# Swapping side chains on a minibinder for a NUDIX hydrolase

The target is a NUDIX hydrolase from the FCB group, or possibly one domain of it.

Target sequence: MAIGLKAYVPVFLMHEDQVLLLKRSNQKSFAPGNWTGVGGRVEGVEFADLATAVFREVHEETGLERHEVQDLRLRVVLTQPESGDLVLVCFYVGTALRRVYGPCAEGQLCWEDTATIDDLDMIENARCALKKILMSGEQLNAPGNLDEVVFLSTSPPFS

Starting binder: MKKKKLKNQEYTIRKKGDTAIIKVKDEDGKEEEYTMDLEHLKDLKVDPELQYIIIFLLFQVKYFGIDPDSNFEIEIEDGKIKLIKI

This is the structural model for those sequences.
Amino acid sequence: MAIGLKAYVPVFLMHEDQVLLLKRSNQKSFAPGNWTGVGGRVEGVEFADLATAVFREVHEETGLERHEVQDLRLRVVLTQPESGDLVLVCFYVGTALRRVYGPCAEGQLCWEDTATIDDLDMIENARCALKKILMSGEQLNAPGNLDEVVFLSTSPPFS
Amino acid sequence: MKKKKLKNQEYTIRKKGDTAIIKVKDEDGKEEEYTMDLEHLKDLKVDPELQYIIIFLLFQVKYFGIDPDSNFEIEIEDGKIKLIKI
């Protein structure tokens, strides 16, 4: 059985009590002006090493180098069947050692308080994942929570 | 076009040694816990976090009874995962 995959790696970078979000450009065809994590689509060669895709997208959008990001972890995966393929939205979380600012090609980078994310016009899947991450990890650096991955899936994924 | 009503399920996957612990929570809040042996994944040279996705897919095959008694090998090639029945 062969399953075609389409994968995305949105990333929530934390610094103190704030999360880095991207307000998408109004010129984007998908979710213009909506808020999401940094990140993008996984390239075919990167499927054996998703962290490579994460660091590539983080660097492209923020300029942060690999050593400036700590504790990068996969935390939430959304799965959805689409026309015989499986779509994976793989939410990572990590700690940025410094804040970054300014526009990027994809839109505007903004640091937002984690307490106020319900007030933002976020892409719904991104909001759901971020809230799940924040609820399960009020202590995001707590040892027990870093080795779990939550899958949110419509059942069955192979129908 | 016919829409199928889909149920949302939440799976929490934790690795513990050579065992995965999978907690399944349905929309009603009912929880069940399963274990899965990871010995056959030790030789798979993939990102450790990608292993969670593989564990999820194998569990879905077994949990939904598609082929609960079969073993599978896993190949990753050009943006595809192949589950090869052994």

All structures and binding changes here are computed predictions, not measurements.

## Trial 1: K7T/N8T/E10W/E49Y

Binder E10 forms a salt bridge with target K132, and binder E49 hydrogen-bonds to target Y92 and the L74 backbone. Binder K7 pairs backbones with target S155, while neighboring N8 only grazes the target. Is K7T/N8T/E10W/E49Y predicted to improve on the start?

No, it is a large step backward, with no reliable bound structure. Losing the glutamates' polar contacts may be responsible. The start remains the incumbent, the best design so far.

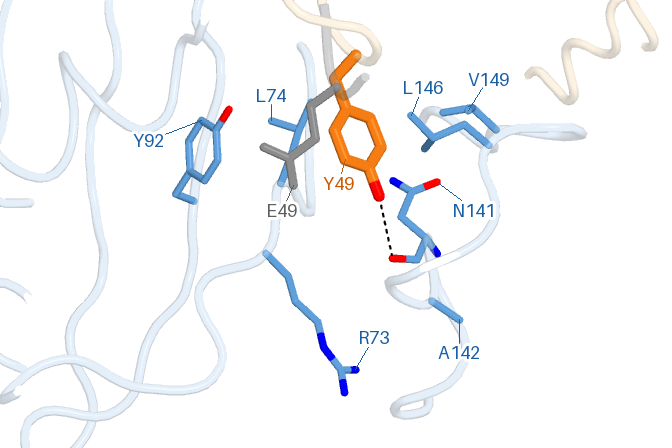
E49Y near target R73, L74 and Y92, with the old side chain gray, the new one orange and target residues blue. In every panel, a dashed line is a polar contact in that particular model; the text counts only contacts that most of the models share.

## Trial 2: L6I/E10R

Binder L6 rests against target T154, and binder E10 touches target V150 and L152 as well as K132. Would L6I/E10R be a gain or a loss?

A heavy predicted loss, and the binder cannot be placed with confidence. Arginine probably turns the attraction to target K132 into repulsion.

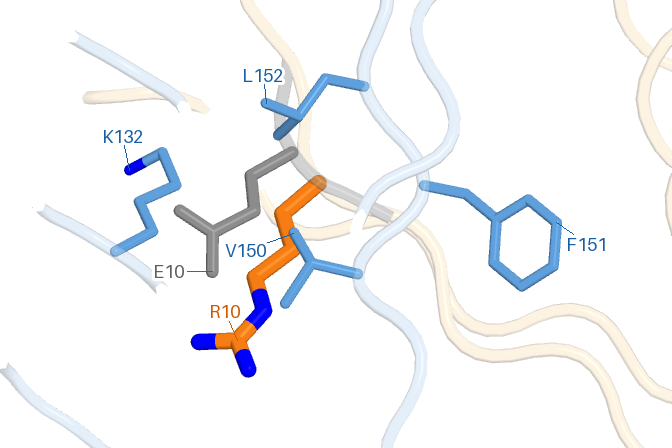
E10R beside target K132, V150 and L152.

## Trial 3: L6I/I81M

Binder L6 contacts target T154, while binder I81 pairs backbones with target I3 and leans on L5. Is L6I/I81M an upgrade?

No, it is a predicted sideways move, so the incumbent stays. Binder I6 meets target P156, and M81 moves its backbone bond to target L5 while touching F47. Since L6I is tolerated here, E10R probably caused the previous loss.

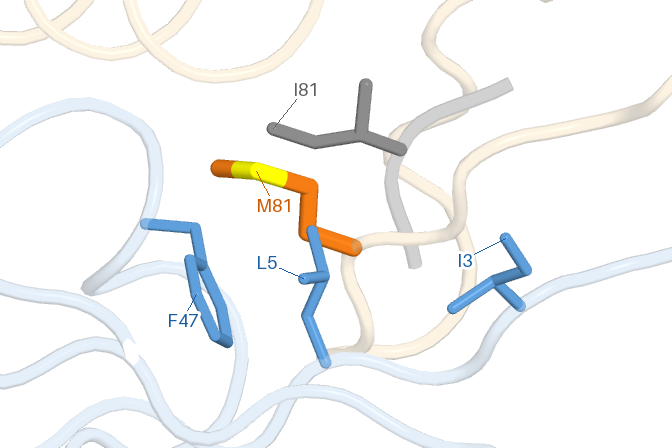
I81M among target I3, L5 and F47.

## Trial 4: I53Q/I66M

On the binder's helix, I53 nestles against target L88 and F151, while binder loop residue I66 touches target F158. What does I53Q/I66M do to the strength of the complex?

It weakens it sharply in the prediction, leaving no dependable arrangement. A plausible cause is the polar glutamine, which would find few hydrogen-bond partners on that hydrophobic patch.

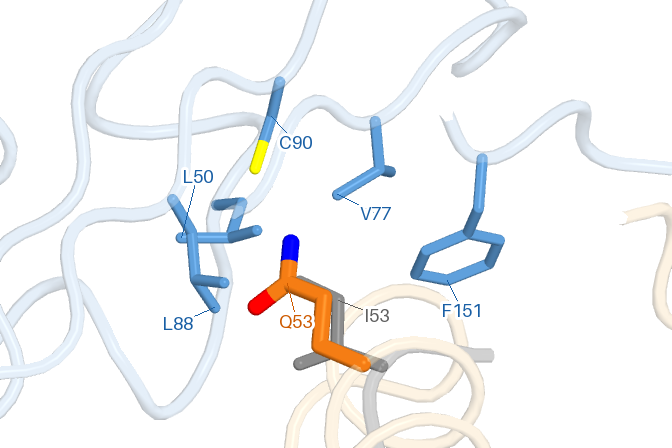
I53Q facing target L88, C90 and F151.

## Trial 5: Q9K/E49D

Binder Q9 pairs backbones with target S153, and the helix's E49 reaches target R73, L74 and Y92. Is Q9K/E49D bad news for binding?

No, it is good news: predicted binding improves, and this becomes the incumbent. K9 keeps the backbone bond. Binder D49 lies against target L74 and Y92, keeping the Y92 hydrogen bond but losing the one to L74. The shorter acid may fit better, though neither swap is tested alone.

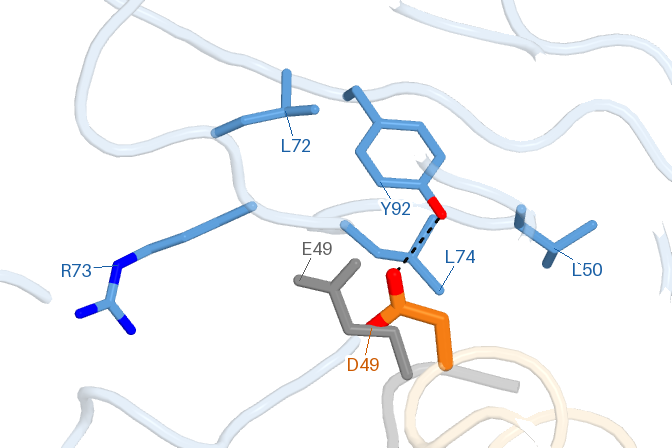
E49D near target R73, L74 and Y92.

## Trial 6: D49K/V61Y

Binder D49 hydrogen-bonds to target Y92, and V61, farther along the helix, touches target F158. So, D49K/V61Y: good idea or bad idea?

Bad idea; predicted binding drops steeply, and no trustworthy complex emerges. The long, positive lysine may not suit the aspartate's site, or tyrosine may crowd target F158.

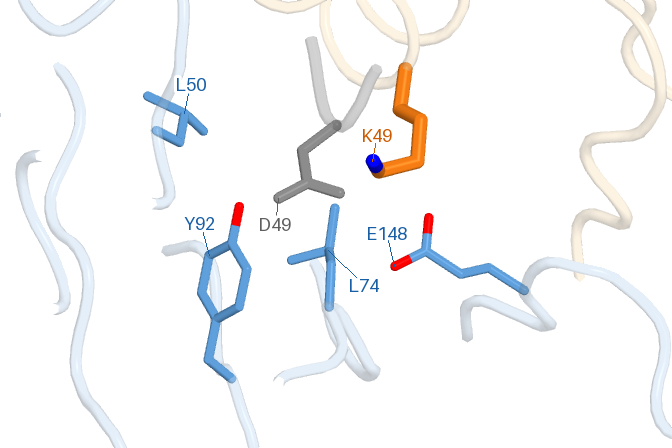
D49K beside target L74, Y92 and E148.

## Trial 7: E10L/T12E/D49F/K80F

Binder E10, T12 and D49 engage target K132, E148 and Y92, respectively, while binder K80 brushes target I3 and G4. Would you expect E10L/T12E/D49F/K80F to improve on the incumbent?

It is a large predicted step backward, with the binder's placement uncertain. The likely cost is that leucine cannot form the salt bridge, nor phenylalanine the hydrogen bond.

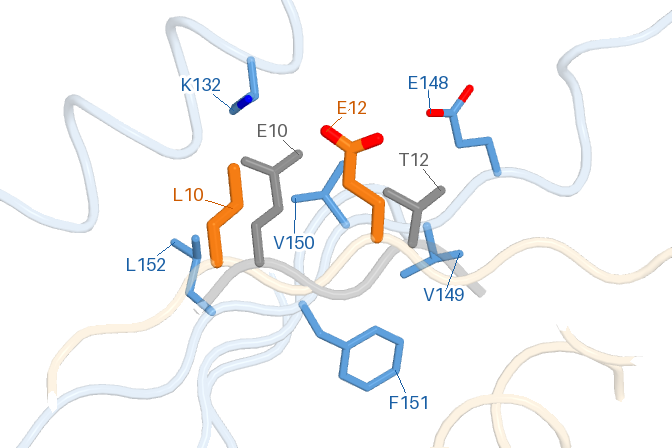
E10L and T12E opposite target K132, E148 and V150.

## Trial 8: T12E/D47S

Binder T12 touches target E148, and binder loop residue D47 sits near a like charge, the target's D49. Would T12E/D47S be a gain or a loss?

Neither, by the prediction, and the incumbent holds. Binder S47 hydrogen-bonds to the target's A48 backbone, but E12 brings a negative charge beside target E148. Relieving one repulsion while creating another may cancel out.

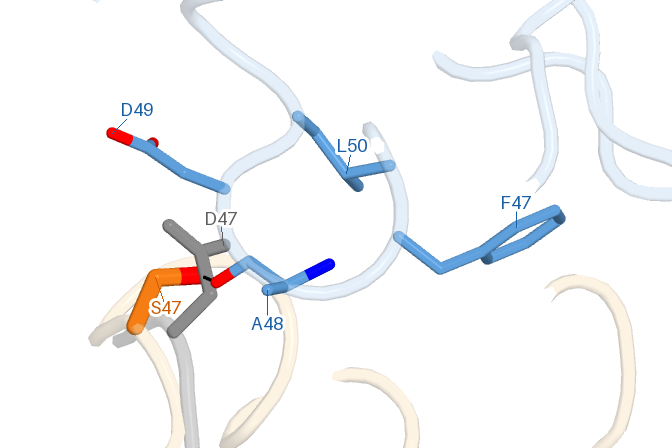
D47S beside target A48, D49 and L50.

## Trial 9: L50I/I53S/F56V/V61F

Along the binder's helix, L50 skims target F47 and L50, I53 and F56 share target F151, and V61 meets target F158. Is L50I/I53S/F56V/V61F an upgrade?

No, it is a severe predicted downgrade, without a credible binding geometry. Shrinking binder residues 53 and 56 probably hollows out the hydrophobic packing around target F151.

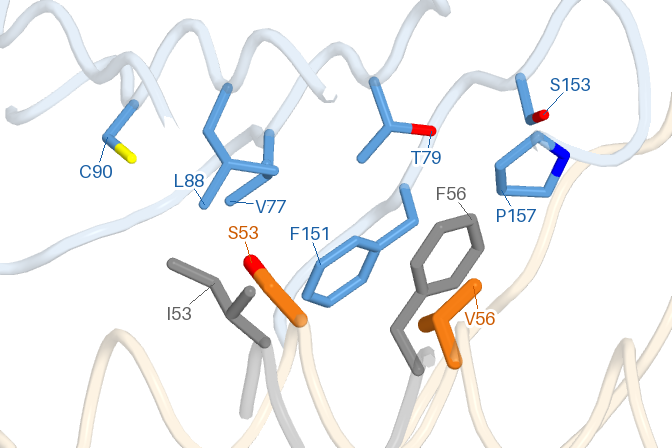
I53S and F56V near target T79, L88 and F151.

## Trial 10: L50V/I66L/I74V/K80E

Binder L50 and K80 make only glancing contacts, binder I66 touches target F158, and binder I74 has no steady target partner. What does L50V/I66L/I74V/K80E do to the complex?

It strengthens the modelled complex, and all four swaps carry forward. Binder V50 settles against target A48 and L50, and E80 against target A2, while L66 and V74 make no lasting contact. Binder D47 gains hydrogen bonds to the target backbone at A48 and A51. Perhaps the smaller valine lets that loop seat more closely, but the credit belongs to the set.

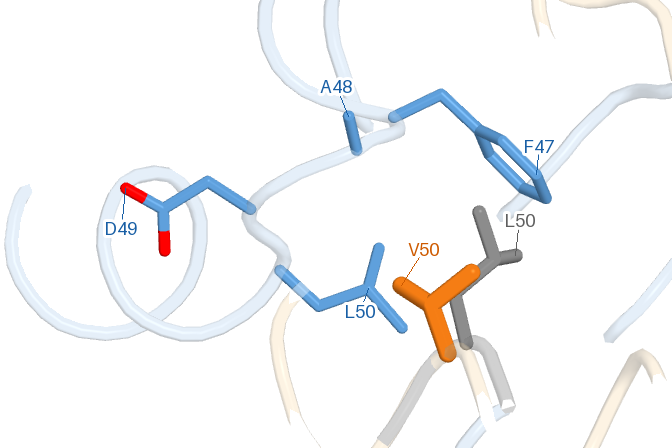
Binder L50V near target F47, A48 and L50.

## Trial 11: I13L/V46I/D49T/E80K

Binder I13 pairs backbones with target V149 and touches F151. Binder V46 grazes target A48, D49 bonds to target Y92, and E80 meets target A2. Is I13L/V46I/D49T/E80K bad news?

Yes, predicted binding is far weaker. L13 preserves its contacts, but T49 loses target Y92, K80 slips off target A2, and binder D47 loses its bond to target A51. The missing acid at binder position 49 is a reasonable suspect, consistent with the tyrosine, lysine and phenylalanine variants.

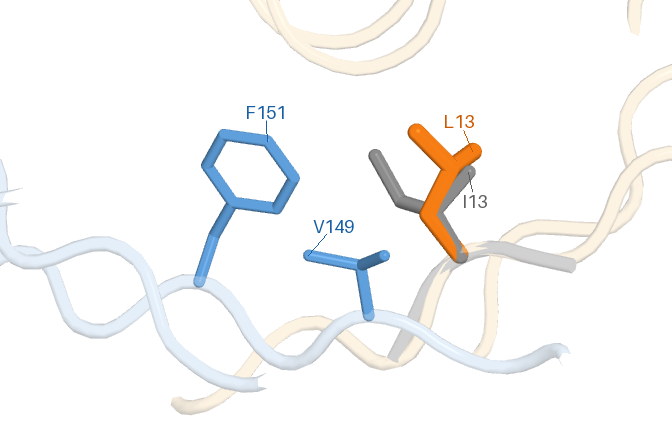
I13L against target V149 and F151.

## Trial 12: Y11L/V46L/F64Q/I81Q

Binder Y11 lies on target F151 and S153 and hydrogen-bonds to S155. Binder F64 also touches target S155, V46 brushes target A48, and I81 engages target I3, L5 and F47. Y11L/V46L/F64Q/I81Q: good idea or bad?

Bad idea; computed binding drops, and the binder shifts position. L11 keeps only its backbone bond to target F151, and the other new residues make no steady contact. Lost aromatic and hydrophobic packing probably explains the decline.

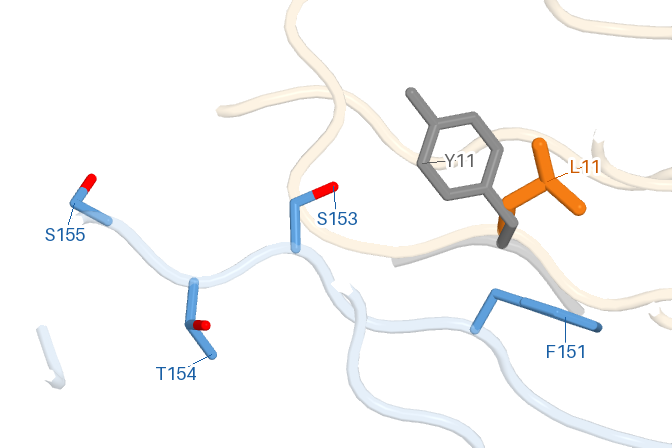
Y11L alongside target F151, S153 and S155.

## Trial 13: N8E/D43E/Q60L/L83I

Binder Q60 hydrogen-bonds to target S155, and L83 rests on target M1 and I3. Binder N8 and D43 have little or no contact. Is N8E/D43E/Q60L/L83I predicted to be an improvement?

No, a step backward. L60 touches target P157 and F158, but the hydrogen bonds from binder positions 60 and 11 to target S155 disappear. I83 retains only its backbone bond. The new hydrophobic contact apparently cannot repay these losses.

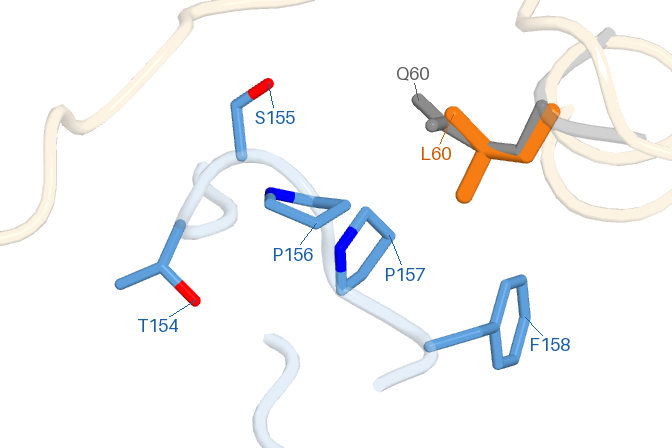
Q60L near target S155, P157 and F158.

## Trial 14: N8K/V46I

In the binder's loops, N8 just reaches target S153 and T154, and V46 skims target A48. Would N8K/V46I be a gain or a loss?

Neither one: predicted binding holds steady, and the incumbent stays. K8 lies against target S153, while I46 has no steady contact and neighboring D47 loses its hydrogen bonds to the target backbone. The contacts do not explain why this costs so little.

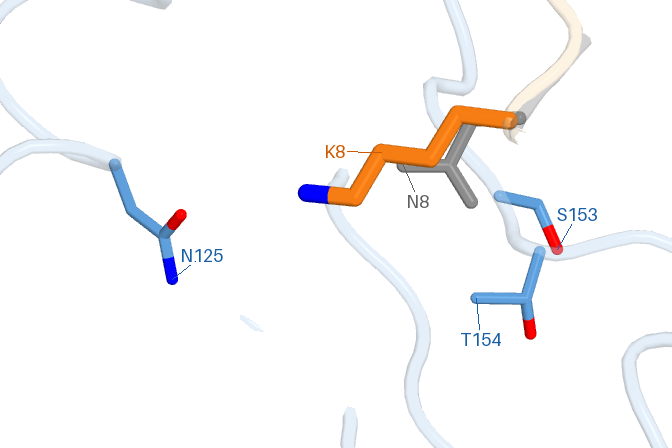
N8K beside target S153 and T154.

## Trial 15: K9R/T12P/I13L/I53D

On the binder's first strand, K9, T12 and I13 meet target S153, E148 and V149, respectively. Binder I53 sits against target L88 and F151. Is K9R/T12P/I13L/I53D an upgrade?

No, it is a major predicted downgrade, with no convincing docked structure. Aspartate would put a charge on a hydrophobic patch, and proline tends to disrupt strands, so either could be responsible.

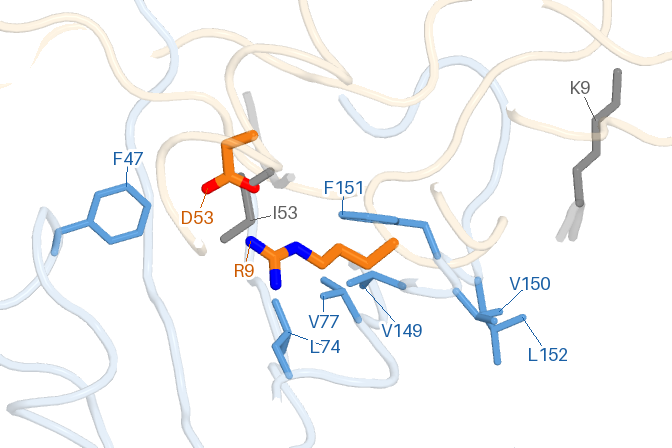
I53D and K9R, laid onto the incumbent's pose, with target V77, V149 and F151.

## What this target wants from a binder

The best design comes from trial 10. It carries Q9K/E49D/L50V/I66L/I74V/K80E and has a confidently modelled interface, with predicted binding far better than the start's.

Final binder: MKKKKLKNKEYTIRKKGDTAIIKVKDEDGKEEEYTMDLEHLKDLKVDPDVQYIIIFLLFQVKYFGLDPDSNFEVEIEDGEIKLIKI

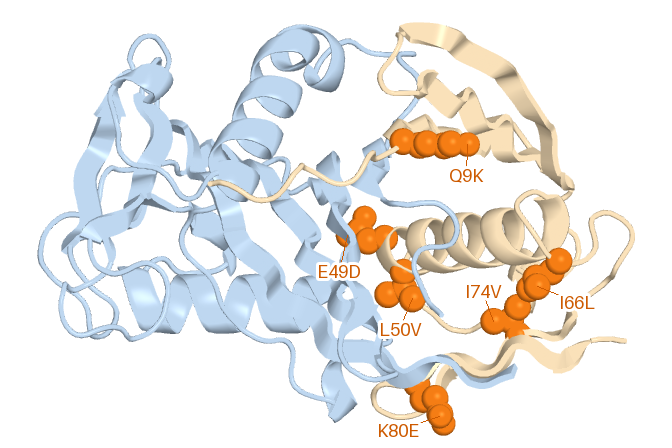
The final complex, with the target pale blue, the binder pale orange and side chains that differ from the start as orange spheres.

The predictions favor a binder that pairs strands with both ends of the target chain: binder residues 9, 11 and 13 with target S153, F151 and V149, and binder residues 79, 81 and 83 with target L5, I3 and M1. Around target F151, they favor the binder's hydrophobic I53 and aromatic Y11 and F56.

They also favor specific polar partners: a binder glutamate at 10 for target K132, an acid at 49 for target Y92, and Y11 and Q60 for target S155. Aspartate at binder position 49 and valine at 50 accompany the predicted gains.

The binder changes to avoid are removing either acid, putting a polar or charged residue at 53, and giving up the hydrogen bonds to target S155. Because every trial combines swaps, these preferences for single positions remain inferences.